# Varying a nanobody against pseudoazurin

The starting design was a 118-residue nanobody modelled against pseudoazurin from Rhodobacterales, resting mostly on the target's loops.

Target: MAEGTVHEVQMLNKHPDDKKKKNVFMPDIVRAMPGDTIRFVSVDKGHNSVSDKNMMPEGAEGWESKLSKDFEVTLTVEGTYGYYCTPHRSLGMVGLILVGDPSSNYEACKAAKQKGKAKKVYKDIFERADAMLAAEG

Starting nanobody: QVQLVESGGGLVQAGGSLRLSCVVSGSISSRYFMGWYRQAPGKQRELVAAITSEGETVYVDSVKGRFTISKDNAKKTVYLQMNSLKPEDTADYFCNLFDLGDGDLDVWGQGTQVTVSS

Predicted starting complex, target first:
Amino acid sequence: MAEGTVHEVQMLNKHPDDKKKKNVFMPDIVRAMPGDTIRFVSVDKGHNSVSDKNMMPEGAEGWESKLSKDFEVTLTVEGTYGYYCTPHRSLGMVGLILVGDPSSNYEACKAAKQKGKAKKVYKDIFERADAMLAAEG
Amino acid sequence: QVQLVESGGGLVQAGGSLRLSCVVSGSISSRYFMGWYRQAPGKQRELVAAITSEGETVYVDSVKGRFTISKDNAKKTVYLQMNSLKPEDTADYFCNLFDLGDGDLDVWGQGTQVTVSS
Repeated sequence: MAEGTVHEVQMLNKHPDDKKKKNVFMPDIVRAMPGDTIRFVSVDKGHNSVSDKNMMPEGAEGWESKLSKDFEVTLTVEGTYGYYCTPHRSLGMVGLILVGDPSSNYEACKAAKQKGKAKKVYKDIFERADAMLAAEG
Repeated sequence: QVQLVESGGGLVQAGGSLRLSCVVSGSISSRYFMGWYRQAPGKQRELVAAITSEGETVYVDSVKGRFTISKDNAKKTVYLQMNSLKPEDTADYFCNLFDLGDGDLDVWGQGTQVTVSS
């Protein structure tokens, strides 16, 4: 039996605690260990999860889930993973997964070009991820 | 170079209909996602309807039953049929293409204005 943890990420039309935040992954940062599984749950229809090829550690396989479907991926390669919802990418529906030691590509992910509202959303995400990692160490 | 050109917008009375067209120029893969988005003054751009290369569709709740997205592969065109229009549908409507085969191709049209008078 796999001994990794399953992390649930909900795909939502609106953030339950801040209705001004539309089209969100919740949580939008996942801290995981190698071998953990991310379960993307289609709570609302019209969303999917796609790994960003410019925000993946070397050697990791990408993923692309179908619209409005639940999806799981098990991540074994340490590093930083960015991902997005296809129809809402430019509207800021993006997320971040940190697996084990994220440092190999963390700074490259922070520097990656973003489109539309995703730029501001990732700025906020990385500020929180920076704080998270600093507290670990 | 992939480009999108929208057409079909205009002024229409409430209860009327319009059909928007989005013509794709250039080469795209067999795996893509296309959508219509709208932006009203002072508001953020929002998804209205989308269609995958496989024909799967999604609609925002406020337009279900009134709007229909469709595509014509031979003409490389995506349509948005808008029926029973309401003043709150007034916005700039934008076509978007995301080519899943490349992963980097995310293209927007210039937009077409739809104004619905009461």

Numbering is sequential along each chain. The nanobody's Phe33, Tyr37, Arg45, Leu47 and Phe98 covered a patch around the target's Thr86, Pro87 and Leu91. Its Arg31 formed a salt bridge with target Glu64, and its CDR3 reached target Asn54 and Lys115.

All structures and effects here came from computational prediction, and none was measured. Each variant was compared with the parent, the best design up to that point.

## 1. R31Y

Tyrosine replaced Arg31, the CDR1 partner of target Glu64. The variant scored below the parent. No reliable binding pose emerged, possibly because neutral tyrosine could not keep the salt bridge.

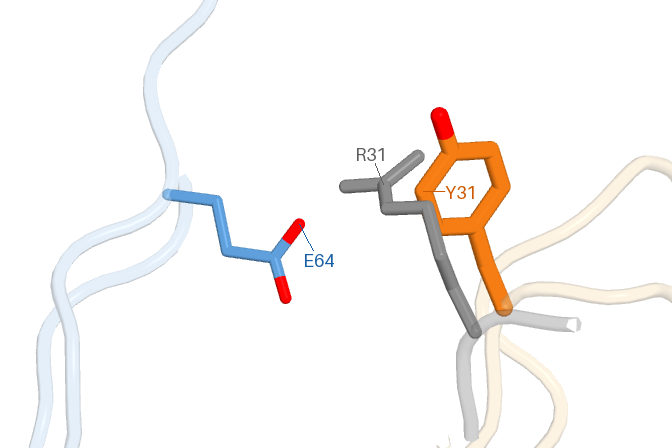
R31Y near target Glu64, with the old side chain gray, the new one orange and target residues blue. Throughout, dashed lines are the polar contacts of just the one model drawn; the text follows the consensus of the predictions, so the two can differ.

## 2. R31L and D102E

Arg31 became leucine, while CDR3's Asp102, which only grazed target Lys53, became glutamate. The predicted effect was negative. The pose was uncertain, and although the lost charge pair with target Glu64 was a plausible cause, neither mutation was tested alone.

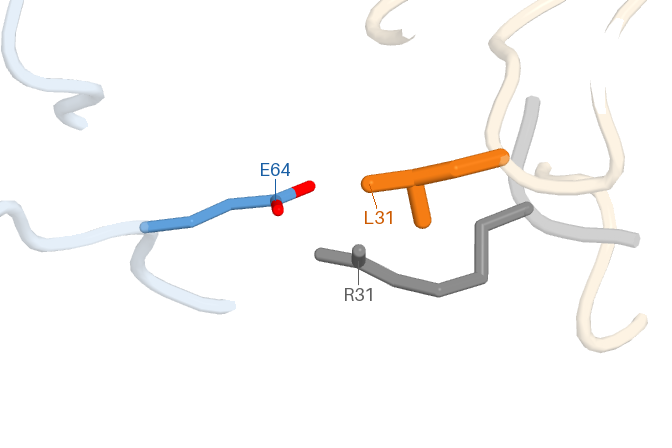
R31L beside target Glu64.

## 3. F33E

Phe33 in CDR1 lay against the target's Leu67, Thr86 and Pro87. With glutamate there, the nanobody was predicted to bind more weakly. It had no dependable pose, and a charge probably suited this largely nonpolar patch poorly.

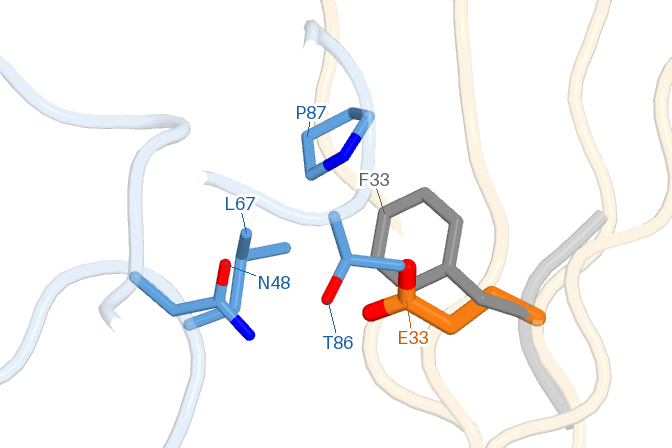
F33E laid onto the parent's pose, with target Asn48, Leu67, Thr86 and Pro87.

## 4. R31Y and D106E

Tyrosine again replaced Arg31 opposite target Glu64, and glutamate replaced CDR3's Asp106, which rested against target Lys115. The variant scored level with the parent and was not kept.

Tyr31 leaned on Glu64, while Glu106 formed a salt bridge with Lys115 and a hydrogen bond to target Ser90. The nanobody's Arg45 left target Leu91. Since R31Y alone had scored lower, the longer acid apparently compensated.

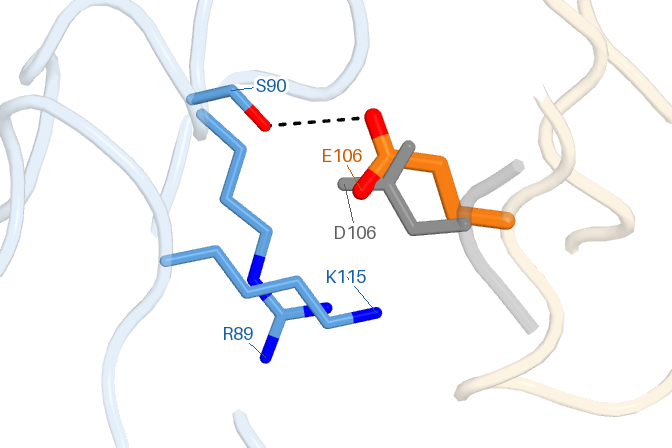
D106E with target Arg89, Ser90 and Lys115.

## 5. F33D and L100A

Aspartate replaced Phe33 on the nonpolar patch, and alanine replaced CDR3's Leu100, which touched target Glu64. The pair scored below the parent. The model could not place it with confidence, and either smaller side chain may have cost packing.

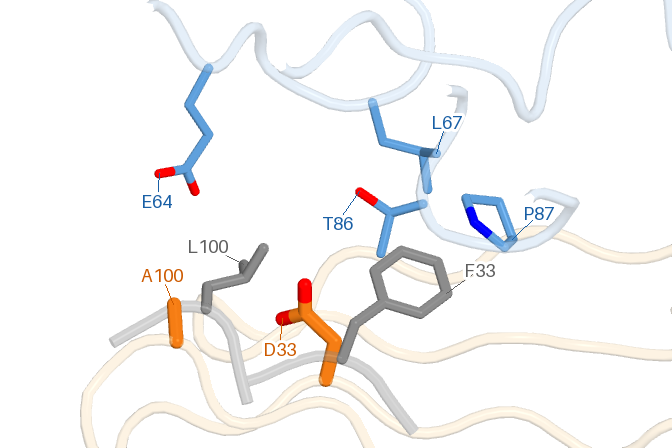
F33D and L100A laid onto the parent's pose, with target Glu64, Leu67, Thr86 and Pro87.

## 6. D106W

Tryptophan took the place of Asp106, beside target Lys115. Predicted binding weakened. The pose was unresolved, but a bulky neutral ring was probably a poor substitute for an acid near the target's Lys115 and Arg89.

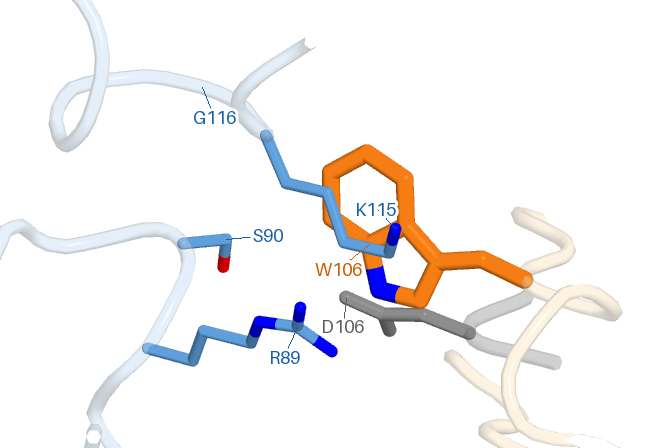
D106W with target Arg89, Ser90, Lys115 and Gly116.

## 7. R31Y and D106Q

Arg31, facing target Glu64, became tyrosine, and Asp106, facing target Lys115, became glutamine. This variant scored far below the parent and lacked a trustworthy pose. It differed from variant 4 only in having an amide instead of an acid at 106, suggesting that the charge mattered.

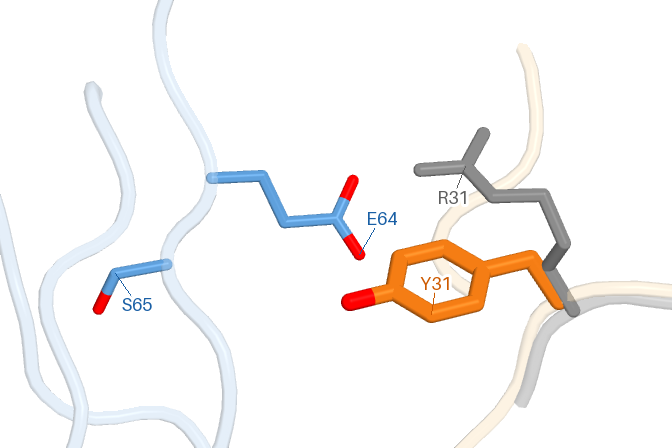
R31Y laid onto the parent's pose, with target Glu64 and Ser65.

## 8. F33M and D106N

Methionine replaced Phe33 over target Pro87, and asparagine replaced Asp106 next to target Lys115. The predicted effect was strongly negative. No clear pose was found, and losing the ring, the charge or both could have been responsible.

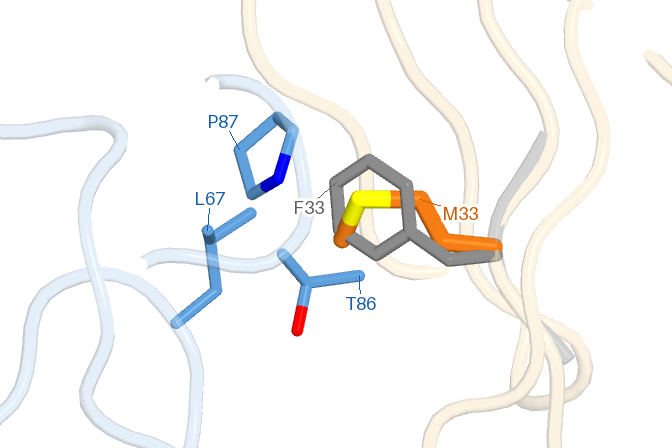
F33M laid onto the parent's pose, with target Leu67, Thr86 and Pro87.

## 9. E56W

Glu56 in CDR2, which just brushed target Leu67, became tryptophan. The nanobody was predicted to bind much more weakly. Its pose was uncertain, and so slight an original contact did not explain the drop.

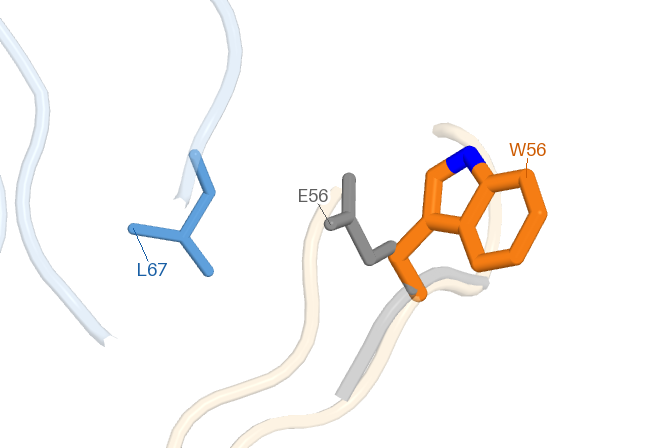
E56W laid onto the parent's pose, with target Leu67.

## 10. G103P

Proline replaced CDR3's Gly103, which had no persistent contact with the target. The variant scored far above the parent and became the new parent.

Pro103 settled against target Lys53. Target Arg89 gained a hydrogen bond from the nanobody's Asn96 and a salt bridge with its Asp106, while Phe33 left target Leu67 and Val58 left target Gly46. Proline restricts backbone motion, so it may have held CDR3 in a favorable shape.

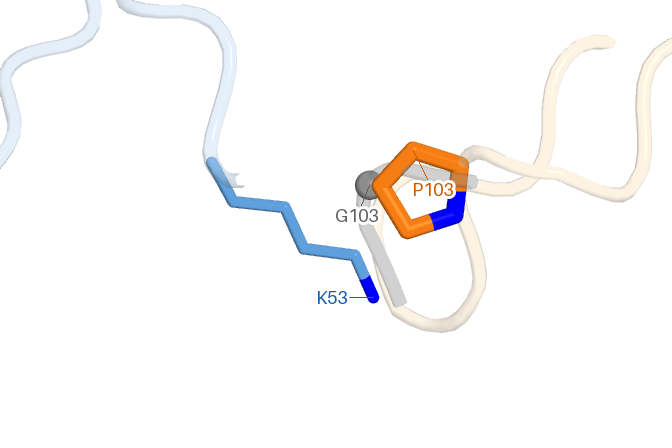
G103P beside target Lys53.

## 11. F33L

Phe33, now resting on target Thr86 and Pro87, became leucine. Predicted binding was much weaker. Leu33 touched the same residues and Val58 regained target Gly46, but Asn96 and Asp106 lost their bonds to target Arg89. The smaller side chain may have shifted the nanobody's seating.

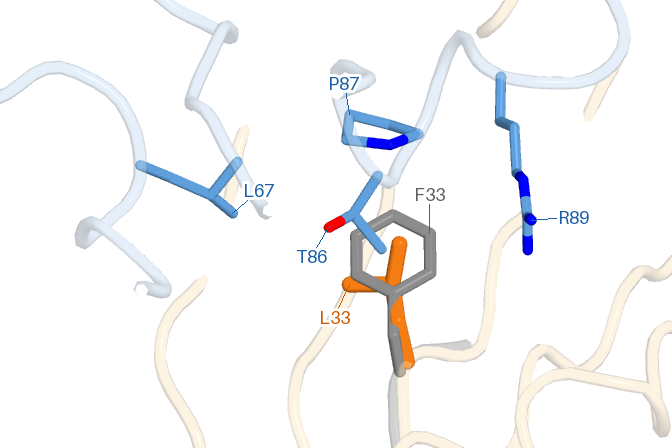
F33L with target Leu67, Thr86, Pro87 and Arg89.

## 12. D102N

Asp102, which made no lasting target contact in this parent, became asparagine. The predicted effect was neutral, and the parent stayed. Asn102 also remained clear of the target, so the charge here seemed dispensable.

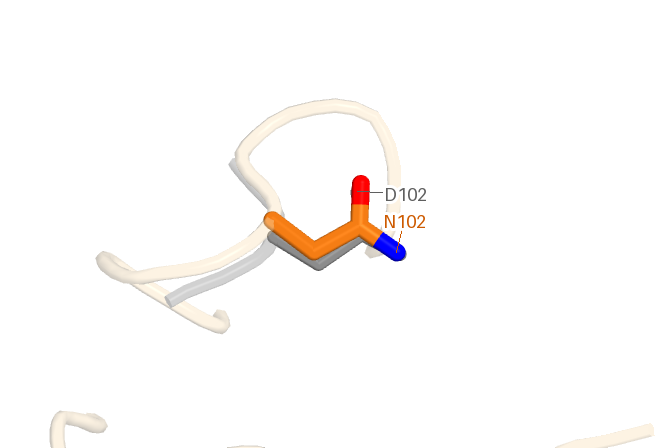
D102N, with no target residue close enough to be drawn.

## 13. F33Y and L97I

Tyrosine replaced Phe33 over target Thr86 and Pro87, and isoleucine replaced CDR3's Leu97, which skimmed target Arg89. The variant scored below the parent.

Tyr33 hydrogen-bonded to target Asn48 and touched Leu67 and Thr86, but not Pro87, while Ile97 made no consistent contact. The nanobody's Val58 regained target Gly46, but Asn96 and Asp106 released target Arg89. The losses may have outweighed the gains, though neither mutation could be singled out.

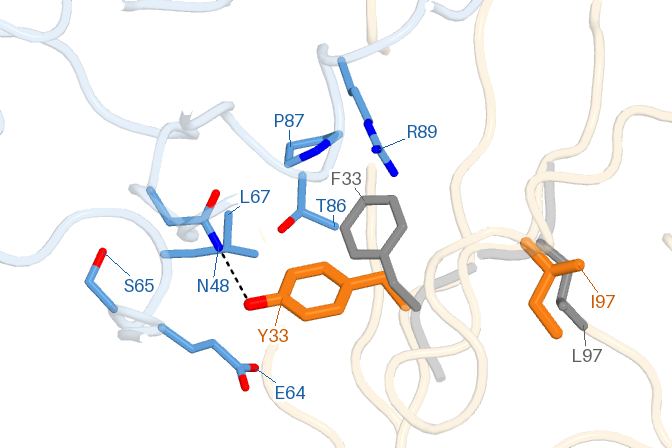
F33Y and L97I with target Asn48, Glu64, Ser65, Leu67, Thr86, Pro87 and Arg89.

## 14. D106N

Asp106, now paired with target Arg89 and touching Lys115, became asparagine. The predicted effect was strongly negative, and the pose became unreliable. Because asparagine is nearly the same size, the missing charge was the likely cause.

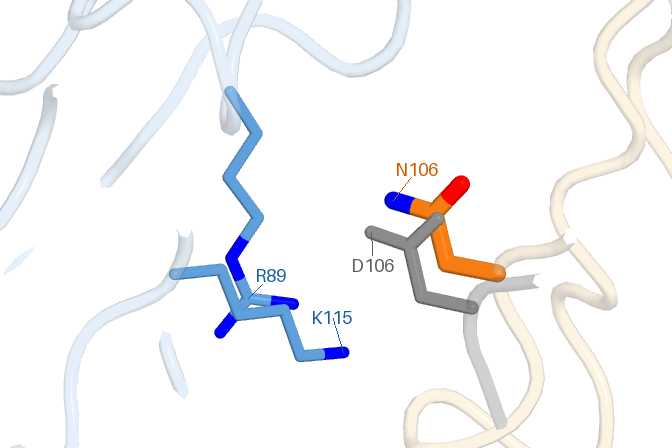
D106N with target Arg89 and Lys115.

## 15. E56I

Isoleucine replaced Glu56, which lightly touched target Lys66 and Leu67. This variant scored far below the parent. Ile56 made no stable contact. Both replacements at 56 removed an acid near Lys66, perhaps weakening electrostatic attraction, but the contacts alone did not account for the loss.

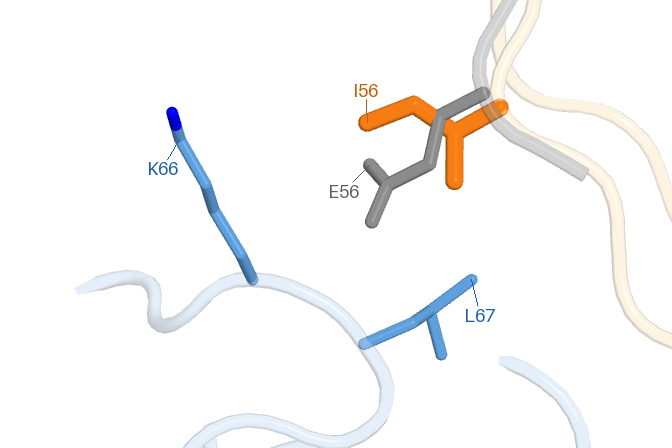
E56I with target Lys66 and Leu67.

## 16. F33R

Arginine replaced Phe33 against target Thr86 and Pro87. The nanobody was predicted to bind far more weakly. No convincing pose emerged, and a flexible, charged chain presumably could not stand in for the flat ring.

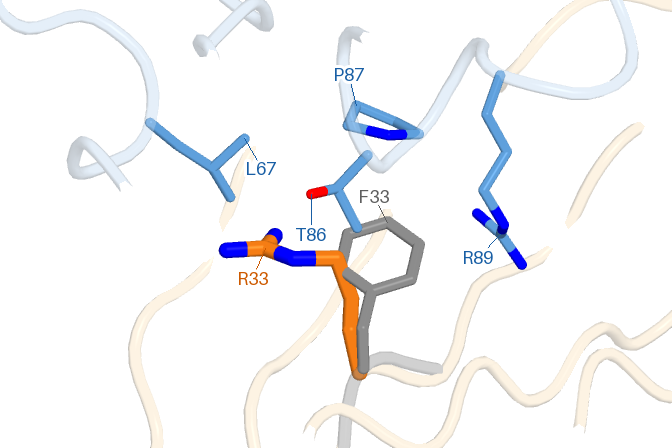
F33R laid onto the parent's pose, with target Leu67, Thr86, Pro87 and Arg89.

## 17. F98I and L100R

In CDR3, isoleucine replaced Phe98, which lay against target Tyr84, Thr86 and Arg89, and arginine replaced Leu100, now only just reaching target Glu64. The predicted effect was strongly positive, and both mutations were carried forward.

Arg100 formed a salt bridge with Glu64, while Ile98 kept only Thr86. The nanobody's Glu56 met target Lys66, Val58 met target Gly46, and Pro103's backbone hydrogen-bonded to Arg89. Asn96 and Asp106 lost their bonds to Arg89, and Leu47 left target Pro87. The new charge pair plausibly helped, but the two mutations were never separated.

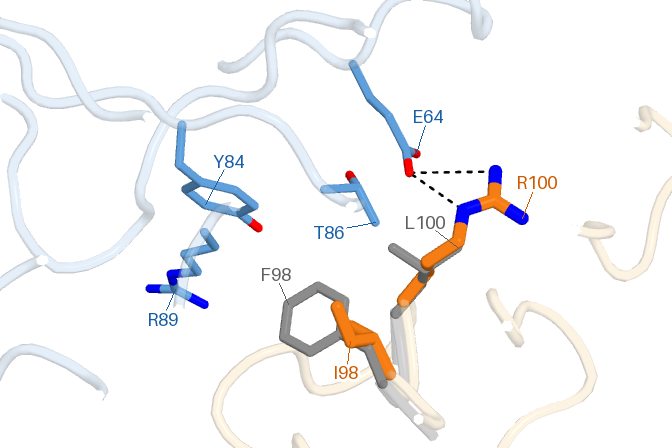
F98I and L100R with target Glu64, Tyr84, Thr86 and Arg89.

## 18. L105I

Leu105 in CDR3, with no regular target contact, became isoleucine. The variant scored above the parent and was kept.

Ile105 also stayed off the target. However, Asp106 recovered its salt bridge with target Arg89, and framework Trp108 packed against and hydrogen-bonded to target Ser90, while Glu56 left target Lys66. The effect was probably indirect, with beta-branched isoleucine adjusting the loop's shape.

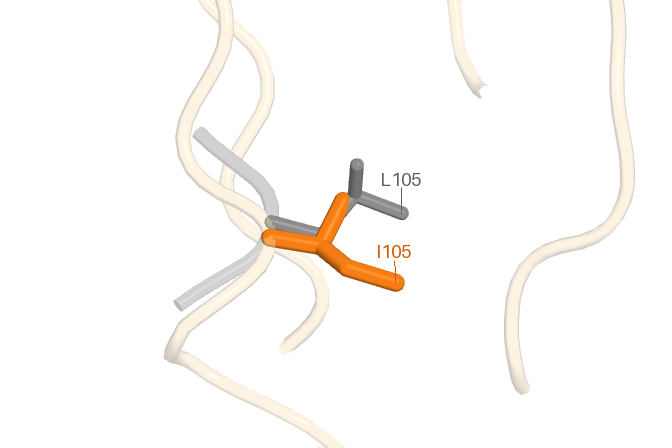
L105I, with no target residue near enough to be drawn.

## The resulting design

The best design carried F98I, L100R, G103P and L105I, all in CDR3. It scored far above the start, with a confidently predicted interface.

Final nanobody: QVQLVESGGGLVQAGGSLRLSCVVSGSISSRYFMGWYRQAPGKQRELVAAITSEGETVYVDSVKGRFTISKDNAKKTVYLQMNSLKPEDTADYFCNLIDRGDPDIDVWGQGTQVTVSS

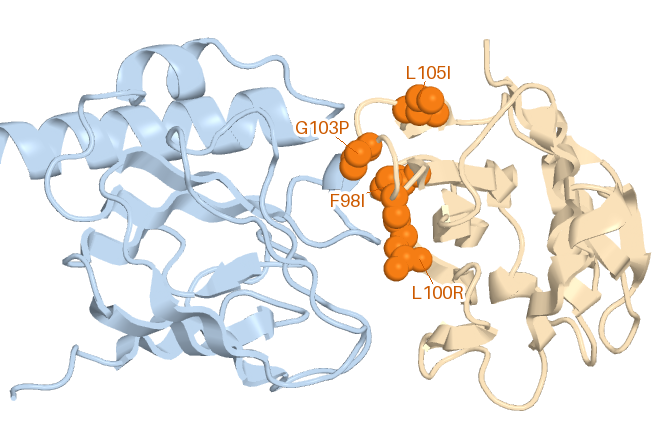
The final complex, with the target pale blue, the nanobody pale orange and the changed side chains as orange spheres.

## What the predictions favored

The predictions favored a hydrophobic center, with the nanobody's Phe33, Tyr37, Arg45, Leu47 and Ile98 covering target Thr86, Pro87, His88 and Leu91. Phenylalanine was preferred at 33, where every variant with a replacement scored lower.

Around that center, they favored complementary charges. Arginines at 31 and 100 faced target Glu64, an acid at 106 faced target Arg89 and Lys115, and Asp104 bonded to target Lys53, Asn54 and Lys115. In CDR3, proline at 103 and isoleucine at 105 were preferred, probably for shaping the loop.

The changes to avoid were charged or smaller side chains at 33, neutral ones at 106, hydrophobic ones at 56, and removing Arg31 without compensation.